# Substitutions in a nanobody designed against a NifU N-terminal domain protein

The target was the NIF system FeS cluster assembly NifU N-terminal domain-containing protein.

Target sequence: MNDIYQELIMEHARNPRNVGVIRGAKKILAKNPFCGDEAEIYLKIKNNKVIDIKYQIQGCILSRASLSIFSEYIKGKSTSAVSKIKDEDIFKMIGGTPSPSRQKCVLFGCEAIHANLDTWPKKNPSTRLMTRRSQK

Starting nanobody (VHH), numbered sequentially along the chain: EVQLQESGGGLVQAGGSLRLSCAASGSIFSNKMMGWYRQAPGKQREVVAVITSDGSASYVDSVKGRFTISRDNAKNTVYLQMNSLKPEDTAVYYCNVIKGGLFEPKEWGKGTLVTVSS

All structures and binding outcomes reported here were computed, and none was measured.

## Trial 1: I98W and K99F

The starting design served as the first template, meaning the best design so far. I98W and K99F changed its CDR3, where I98 grazed target L8 and E72, and K99 packed against target E72. The variant showed a large loss of predicted affinity. It had no reliable binding pose, possibly because two adjacent aromatic rings were too bulky here.

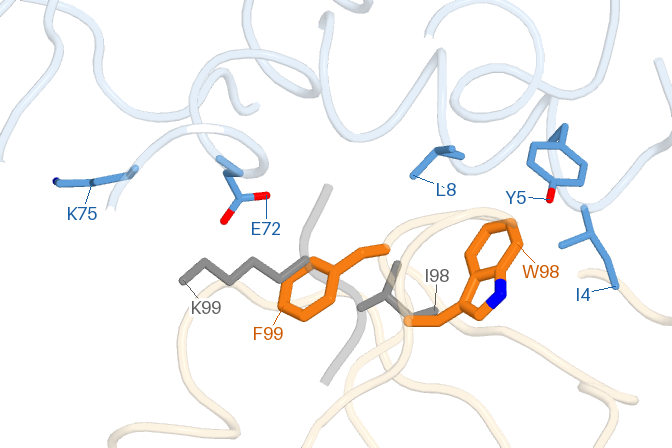
I98W and K99F near target L8, E72 and K75, with old side chains gray, new ones orange and target residues blue. Dashes in these pictures mark polar contacts in a single prediction; the description keeps to bonds found in a majority of the models.

## Trial 2: N31V, V50H and G100Y

N31V altered a CDR1 residue whose backbone hydrogen-bonded to target R17. V50H replaced a CDR2 valine lying against target I4 and E7, and G100Y a CDR3 glycine whose backbone bonded to target E72. With these in place, the binder was predicted to fall far below the template. No dependable pose emerged, and the three effects could not be separated.

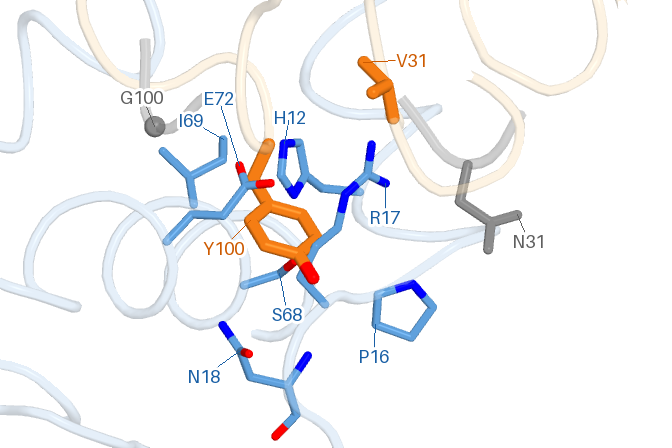
G100Y and N31V overlaid on the template's pose, with target H12, R17, I69 and E72.

## Trial 3: T52K and I98T

T52K lengthened a CDR2 residue resting on target E7 and E11, while I98T replaced the isoleucine that skimmed target L8 and E72. Predicted affinity was greatly reduced. The model could not place the binder with confidence. Although lysine complements glutamate in charge, it may have been too long for the site, or I98 may have been needed.

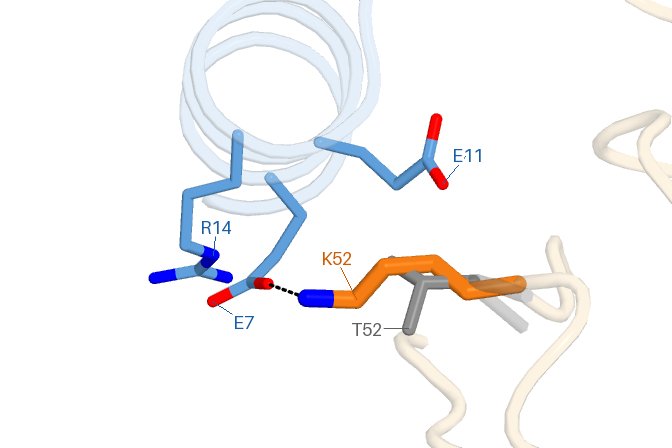
T52K with target E7, E11 and R14.

## Trial 4: N31I, G100Y and E104M

N31I and G100Y changed the residues bonded through their backbones to target R17 and E72, respectively. E104M replaced a CDR3 glutamate lying against target Y73. This set underperformed the template in predicted binding. Y100 packed against target E72 and Y73, but I31 only brushed target R17, M104 found no stable partner, and binder K99 left target E72. The new packing apparently did not repay these losses.

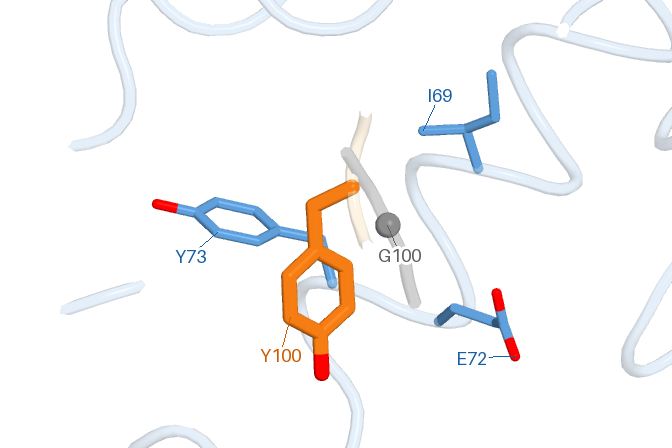
G100Y with target I69, E72 and Y73.

## Trial 5: T52Y

T52Y alone put an aromatic ring in place of the threonine resting on target E7 and E11. Grafting it onto the template greatly loosened the predicted grip. No trustworthy pose remained, suggesting that position 52 lay too close to the target helix to accommodate a large side chain.

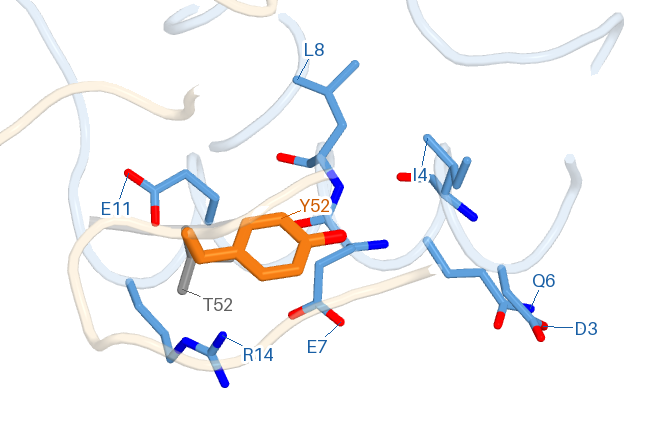
T52Y overlaid on the template's pose, with target E7, L8, E11 and R14.

## Trial 6: S53T, D54S and K99R

S53T changed a CDR2 serine hydrogen-bonded to target E11 and N15. D54S removed a negative charge near target E11, and K99R replaced the lysine against target E72. The variant's predicted affinity was about level with the template's, and it was not kept.

T53 touched its partners only lightly, S54 had no lasting contact, and R99 still packed against target E72. Binder N31 lost its bond to target R17, while binder S56 and L102 gained contacts with target E7 and L8, respectively. Gains and losses may have cancelled.

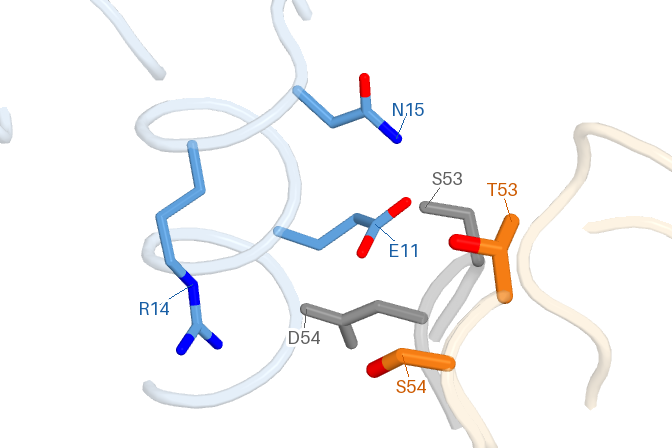
S53T and D54S with target E11, R14 and N15.

## Trial 7: G101L and E104F

G101L and E104F placed hydrophobic side chains in CDR3, where G101 grazed target I69 and E104 lay against target Y73. With both in place, the binder was predicted to perform far worse than the template. Its pose was unresolved. The loop may have needed glycine's flexibility at 101, although that substitution was not tested alone.

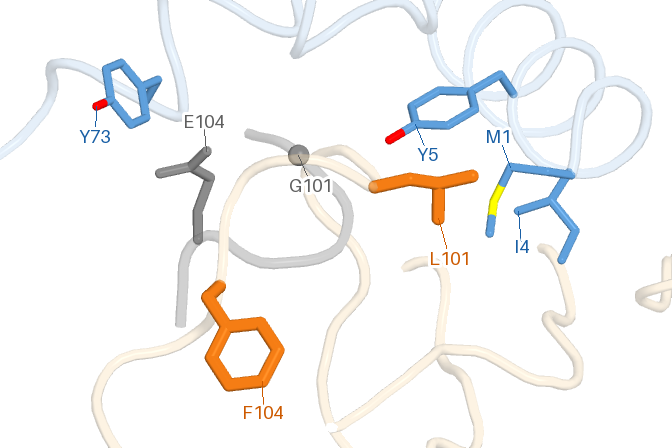
G101L and E104F overlaid on the template's pose, with target I4, Y5 and Y73.

## Trial 8: T52S

T52S removed one methyl group from the threonine against target E7 and E11. Predicted affinity improved, and this variant became the template. S52 made only light contact with target E7, E11 and R14, but binder S56 gained a hydrogen bond to target E7 and binder S58 now packed against target D3. The smaller residue probably let CDR2 settle better along the helix.

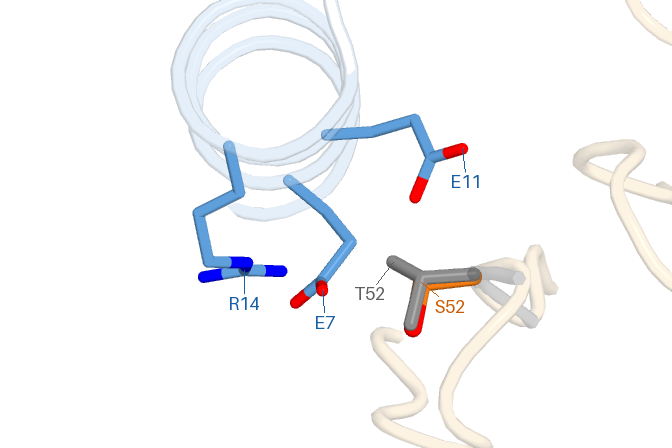
T52S with target E7, E11 and R14.

## Trial 9: S56H and G100S

S56H replaced the CDR2 serine bonded to target E7, and G100S added a small polar side chain to the glycine bonded to target E72. The pair roughly matched the template in predicted binding and was set aside.

H56 packed against target R14 instead. S100 hydrogen-bonded to target E72 and the backbone of target I69 and Y73, and binder N31 gained a backbone bond to target N15. Losing the bond from position 56 and the packing of binder K99 on target E72 may have offset these additions.

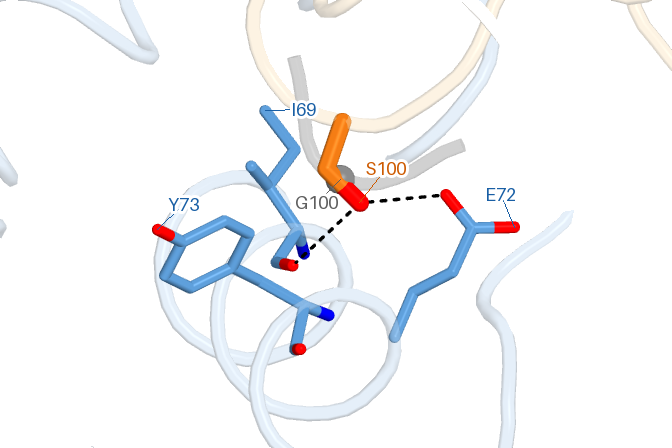
G100S with target I69, E72 and Y73.

## Trial 10: S53N

S53N exchanged a hydroxyl for an amide at the residue hydrogen-bonded to target E11 and N15. Introducing it into the template weakened the predicted hold on the target. N53 kept no stable contact. Asparagine can also form hydrogen bonds, so its greater length and different geometry were the likely problem.

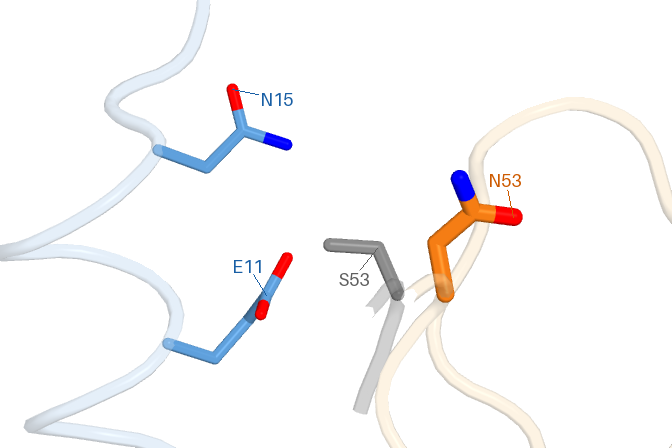
S53N with target E11 and N15.

## Trial 11: M33V, S52D and K99S

M33V shortened a CDR1 methionine packed against target E7, L8 and E11. S52D charged the serine beside target E7, E11 and R14, and K99S shortened the lysine against target E72. The variant suffered a large loss of predicted affinity. No credible pose was found. Lost packing and repulsion between D52 and the target glutamates were both plausible causes.

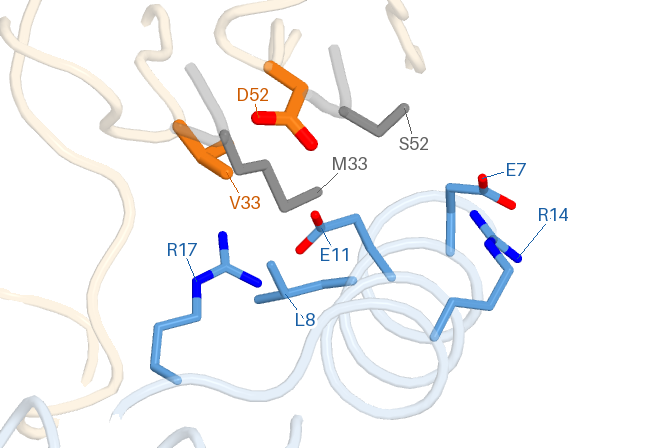
M33V and S52D with target E7, L8, E11 and R14.

## Trial 12: S53T and E104F

S53T added a methyl group to the serine bonded to target E11 and N15, and E104F replaced the glutamate against target Y73. With these in place, the binder was predicted to outperform the template, which it then replaced.

T53 retained the hydrogen bonds and also packed against target E11, whereas F104 had no persistent contact. The added packing or the removal of a negative charge near an acidic surface could have helped. Neither substitution was isolated, and each had appeared earlier in a set that brought no gain.

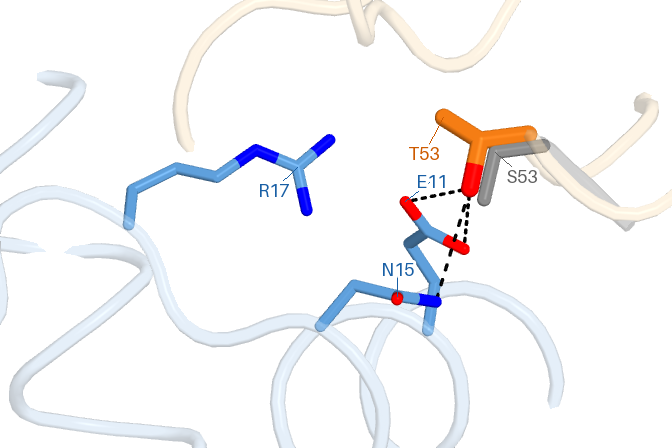
S53T with target E11, N15 and R17.

## Trial 13: D54E

D54E lengthened a CDR2 aspartate that, in the current template, formed a salt bridge with target R14. Predicted affinity was essentially unchanged, so the template stayed. E54 lost the bridge and merely brushed target N15, suggesting that this ion pair contributed little.

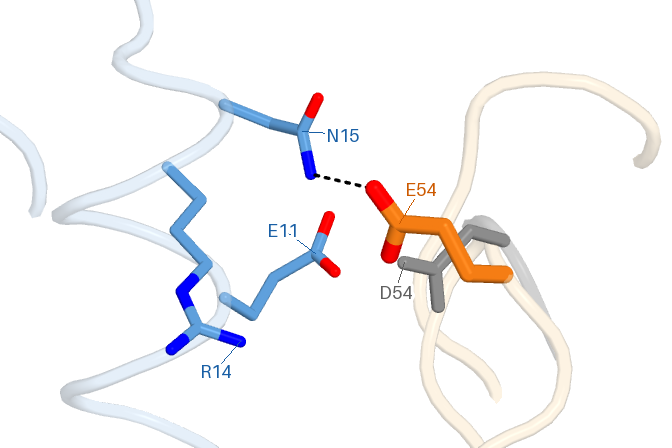
D54E with target E11, R14 and N15.

## Trial 14: K32N, D54E and K99R

K32N replaced a CDR1 lysine salt-bridged to target E72, and D54E the aspartate paired with target R14. K99R changed a lysine that packed against target E72 and bonded to the backbone of target K75. This set surpassed the template in predicted binding and was carried forward.

N32 hydrogen-bonded to target R17, and E54 only grazed target R14. R99 took over the salt bridge to target E72, despite lying near the positive target K75, and its backbone bonded to target H12 and R17. Binder G100 switched its backbone bond from target E72 to H12, and binder F104 gained packing against target I69 and E72. Binder V47 left target M1, and binder D61 moved away from the like-charged target D3.

Because D54E alone had been neutral, the gain probably involved K32N, K99R or both reseating CDR3.

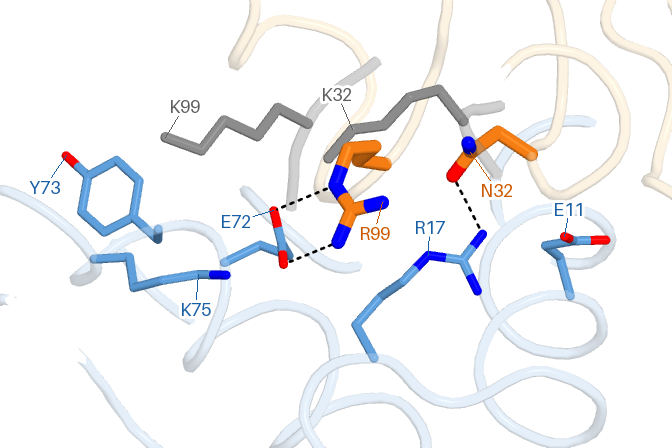
K99R and K32N with target R17, E72 and K75.

## Trial 15: T53F, S58N and F104V

T53F replaced the threonine bonded to target E11. S58N changed a CDR2 serine that packed against target D3, I4 and E7 and bonded to E7. F104V shrank the residue now lying across target I69, E72, Y73 and M93. Grafting these onto the template sharply loosened its predicted grip.

F53 had no stable partner, N58 kept only packing against target D3 and E7, and V104 reached only target Y73. Binder N32 and R99 lost their bonds to target R17, and the salt bridge to target E72 disappeared. New packing against target M1 apparently could not compensate for disruption across all three loops.

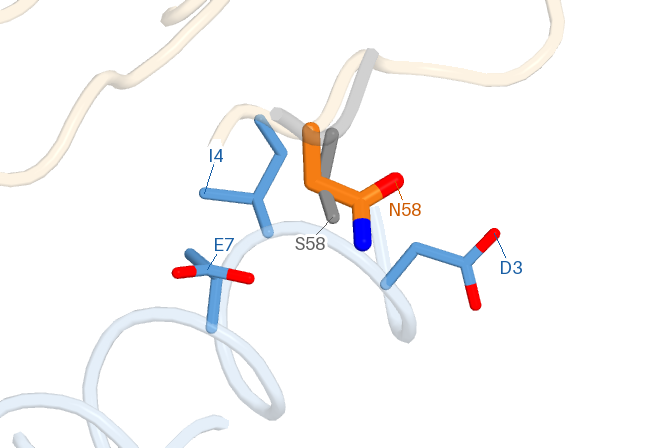
S58N with target D3, I4 and E7.

## Trial 16: L102I

L102I moved the branch point of a CDR3 side chain packed against target I4, Y5 and L8. The variant was near parity in predicted affinity and was not adopted. I102 touched the same three residues, so this hydrophobic patch seemed to accept either isomer.

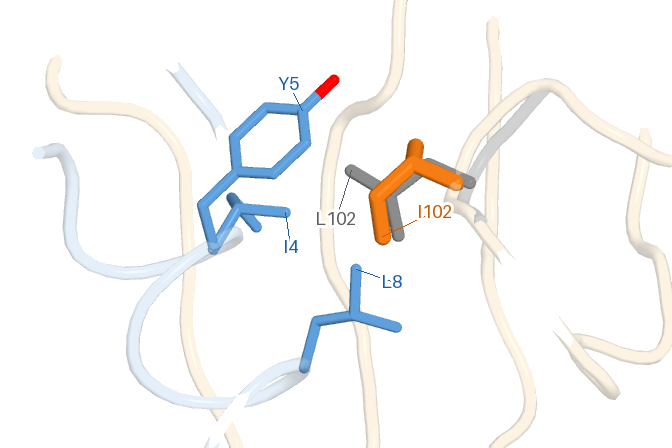
L102I with target I4, Y5 and L8.

## Trial 17: M33W, I98V and G100V

M33W enlarged the methionine against target E7, L8 and E11. I98V trimmed a residue skimming target L8 and R17, and G100V replaced the glycine bonded to target H12. With these in place, the binder was predicted to underperform the template by a wide margin. It adopted no reliable pose, perhaps through crowding at 33 or backbone strain at 100.

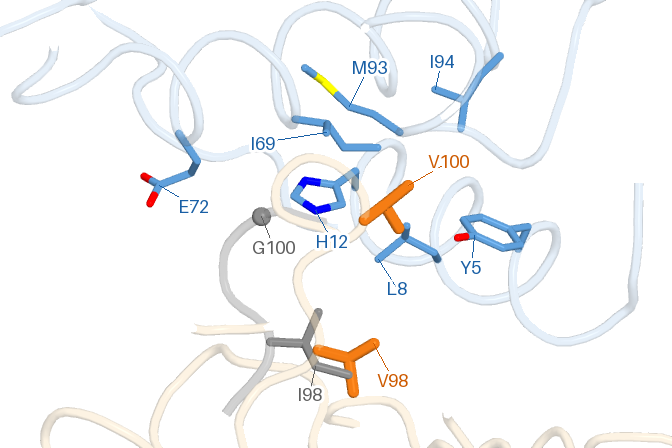
G100V and I98V overlaid on the template's pose, with target L8, H12, I69 and E72.

## Trial 18: S52T and F104L

S52T restored threonine where serine lightly touched target E7, E11 and R14. F104L replaced the ring against target I69, E72, Y73 and M93. Predicted affinity was reduced.

T52 packed against target E7 and E11 again, while L104 made no lasting contact. Binder F103 reached target Y73 and D89, and binder G100 bonded to target E72 again. Binder N32 and R99 lost their bonds to target R17, and R99 its salt bridge. Trial 15 had shown the same losses, suggesting that F104 helped hold this network together.

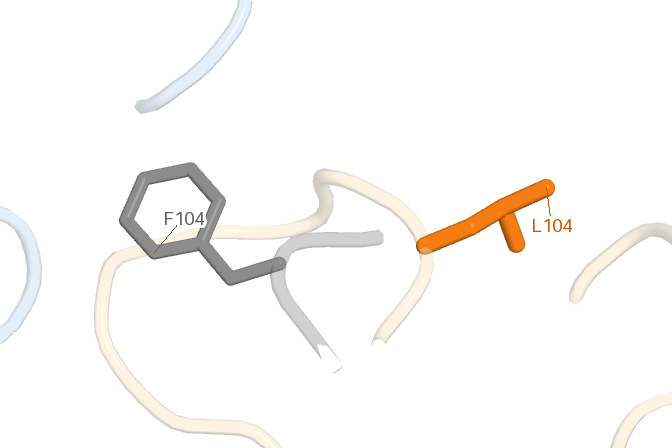
F104L, with the old binder overlaid on the new pose and no target residue close enough to draw.

## The resulting design

The best design came from trial 14 and carried K32N, T52S, S53T, D54E, K99R and E104F. It was predicted to bind far better than the starting nanobody, with a confidently modelled interface.

Final sequence: EVQLQESGGGLVQAGGSLRLSCAASGSIFSNNMMGWYRQAPGKQREVVAVISTEGSASYVDSVKGRFTISRDNAKNTVYLQMNSLKPEDTAVYYCNVIRGGLFFPKEWGKGTLVTVSS

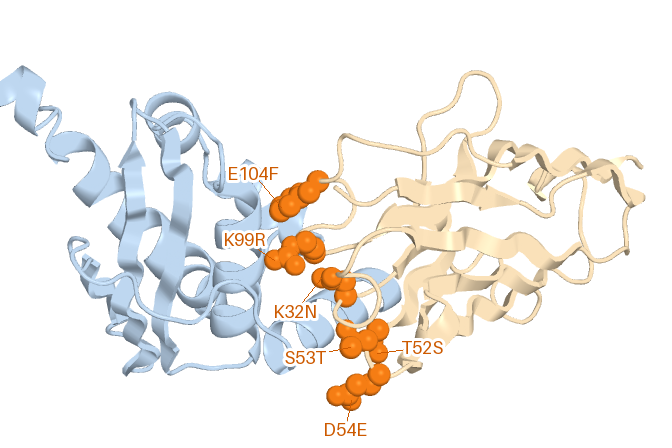
The whole final complex, with the target pale blue, the binder pale orange and side chains differing from the start as orange spheres.

## What the target wants from a binder

Along the target's N-terminal helix, the predictions favored short hydroxyl side chains in CDR2: serine at binder position 52, threonine or serine at 53 for target E11, and serines at 56 and 58 for target E7. Binder M33, V47, V50 and leucine or isoleucine at 102 covered the hydrophobic surface around target I4, Y5 and L8, while framework K64 paired with target D3.

Further along the site, the favored combination joined binder N31, N32, R99 and G100 to target H12, R17 and E72, with binder F104 against target I69, Y73 and M93. Binder position 54 accepted either acidic residue.

The predictions argued most directly against a bulky residue at binder position 52 and asparagine at 53. Charge at 52, replacement of M33, I98 or G101, hydrophobic residues at 100, and shrinking F104 also accompanied losses, but only in combinations, so those cautions were less certain.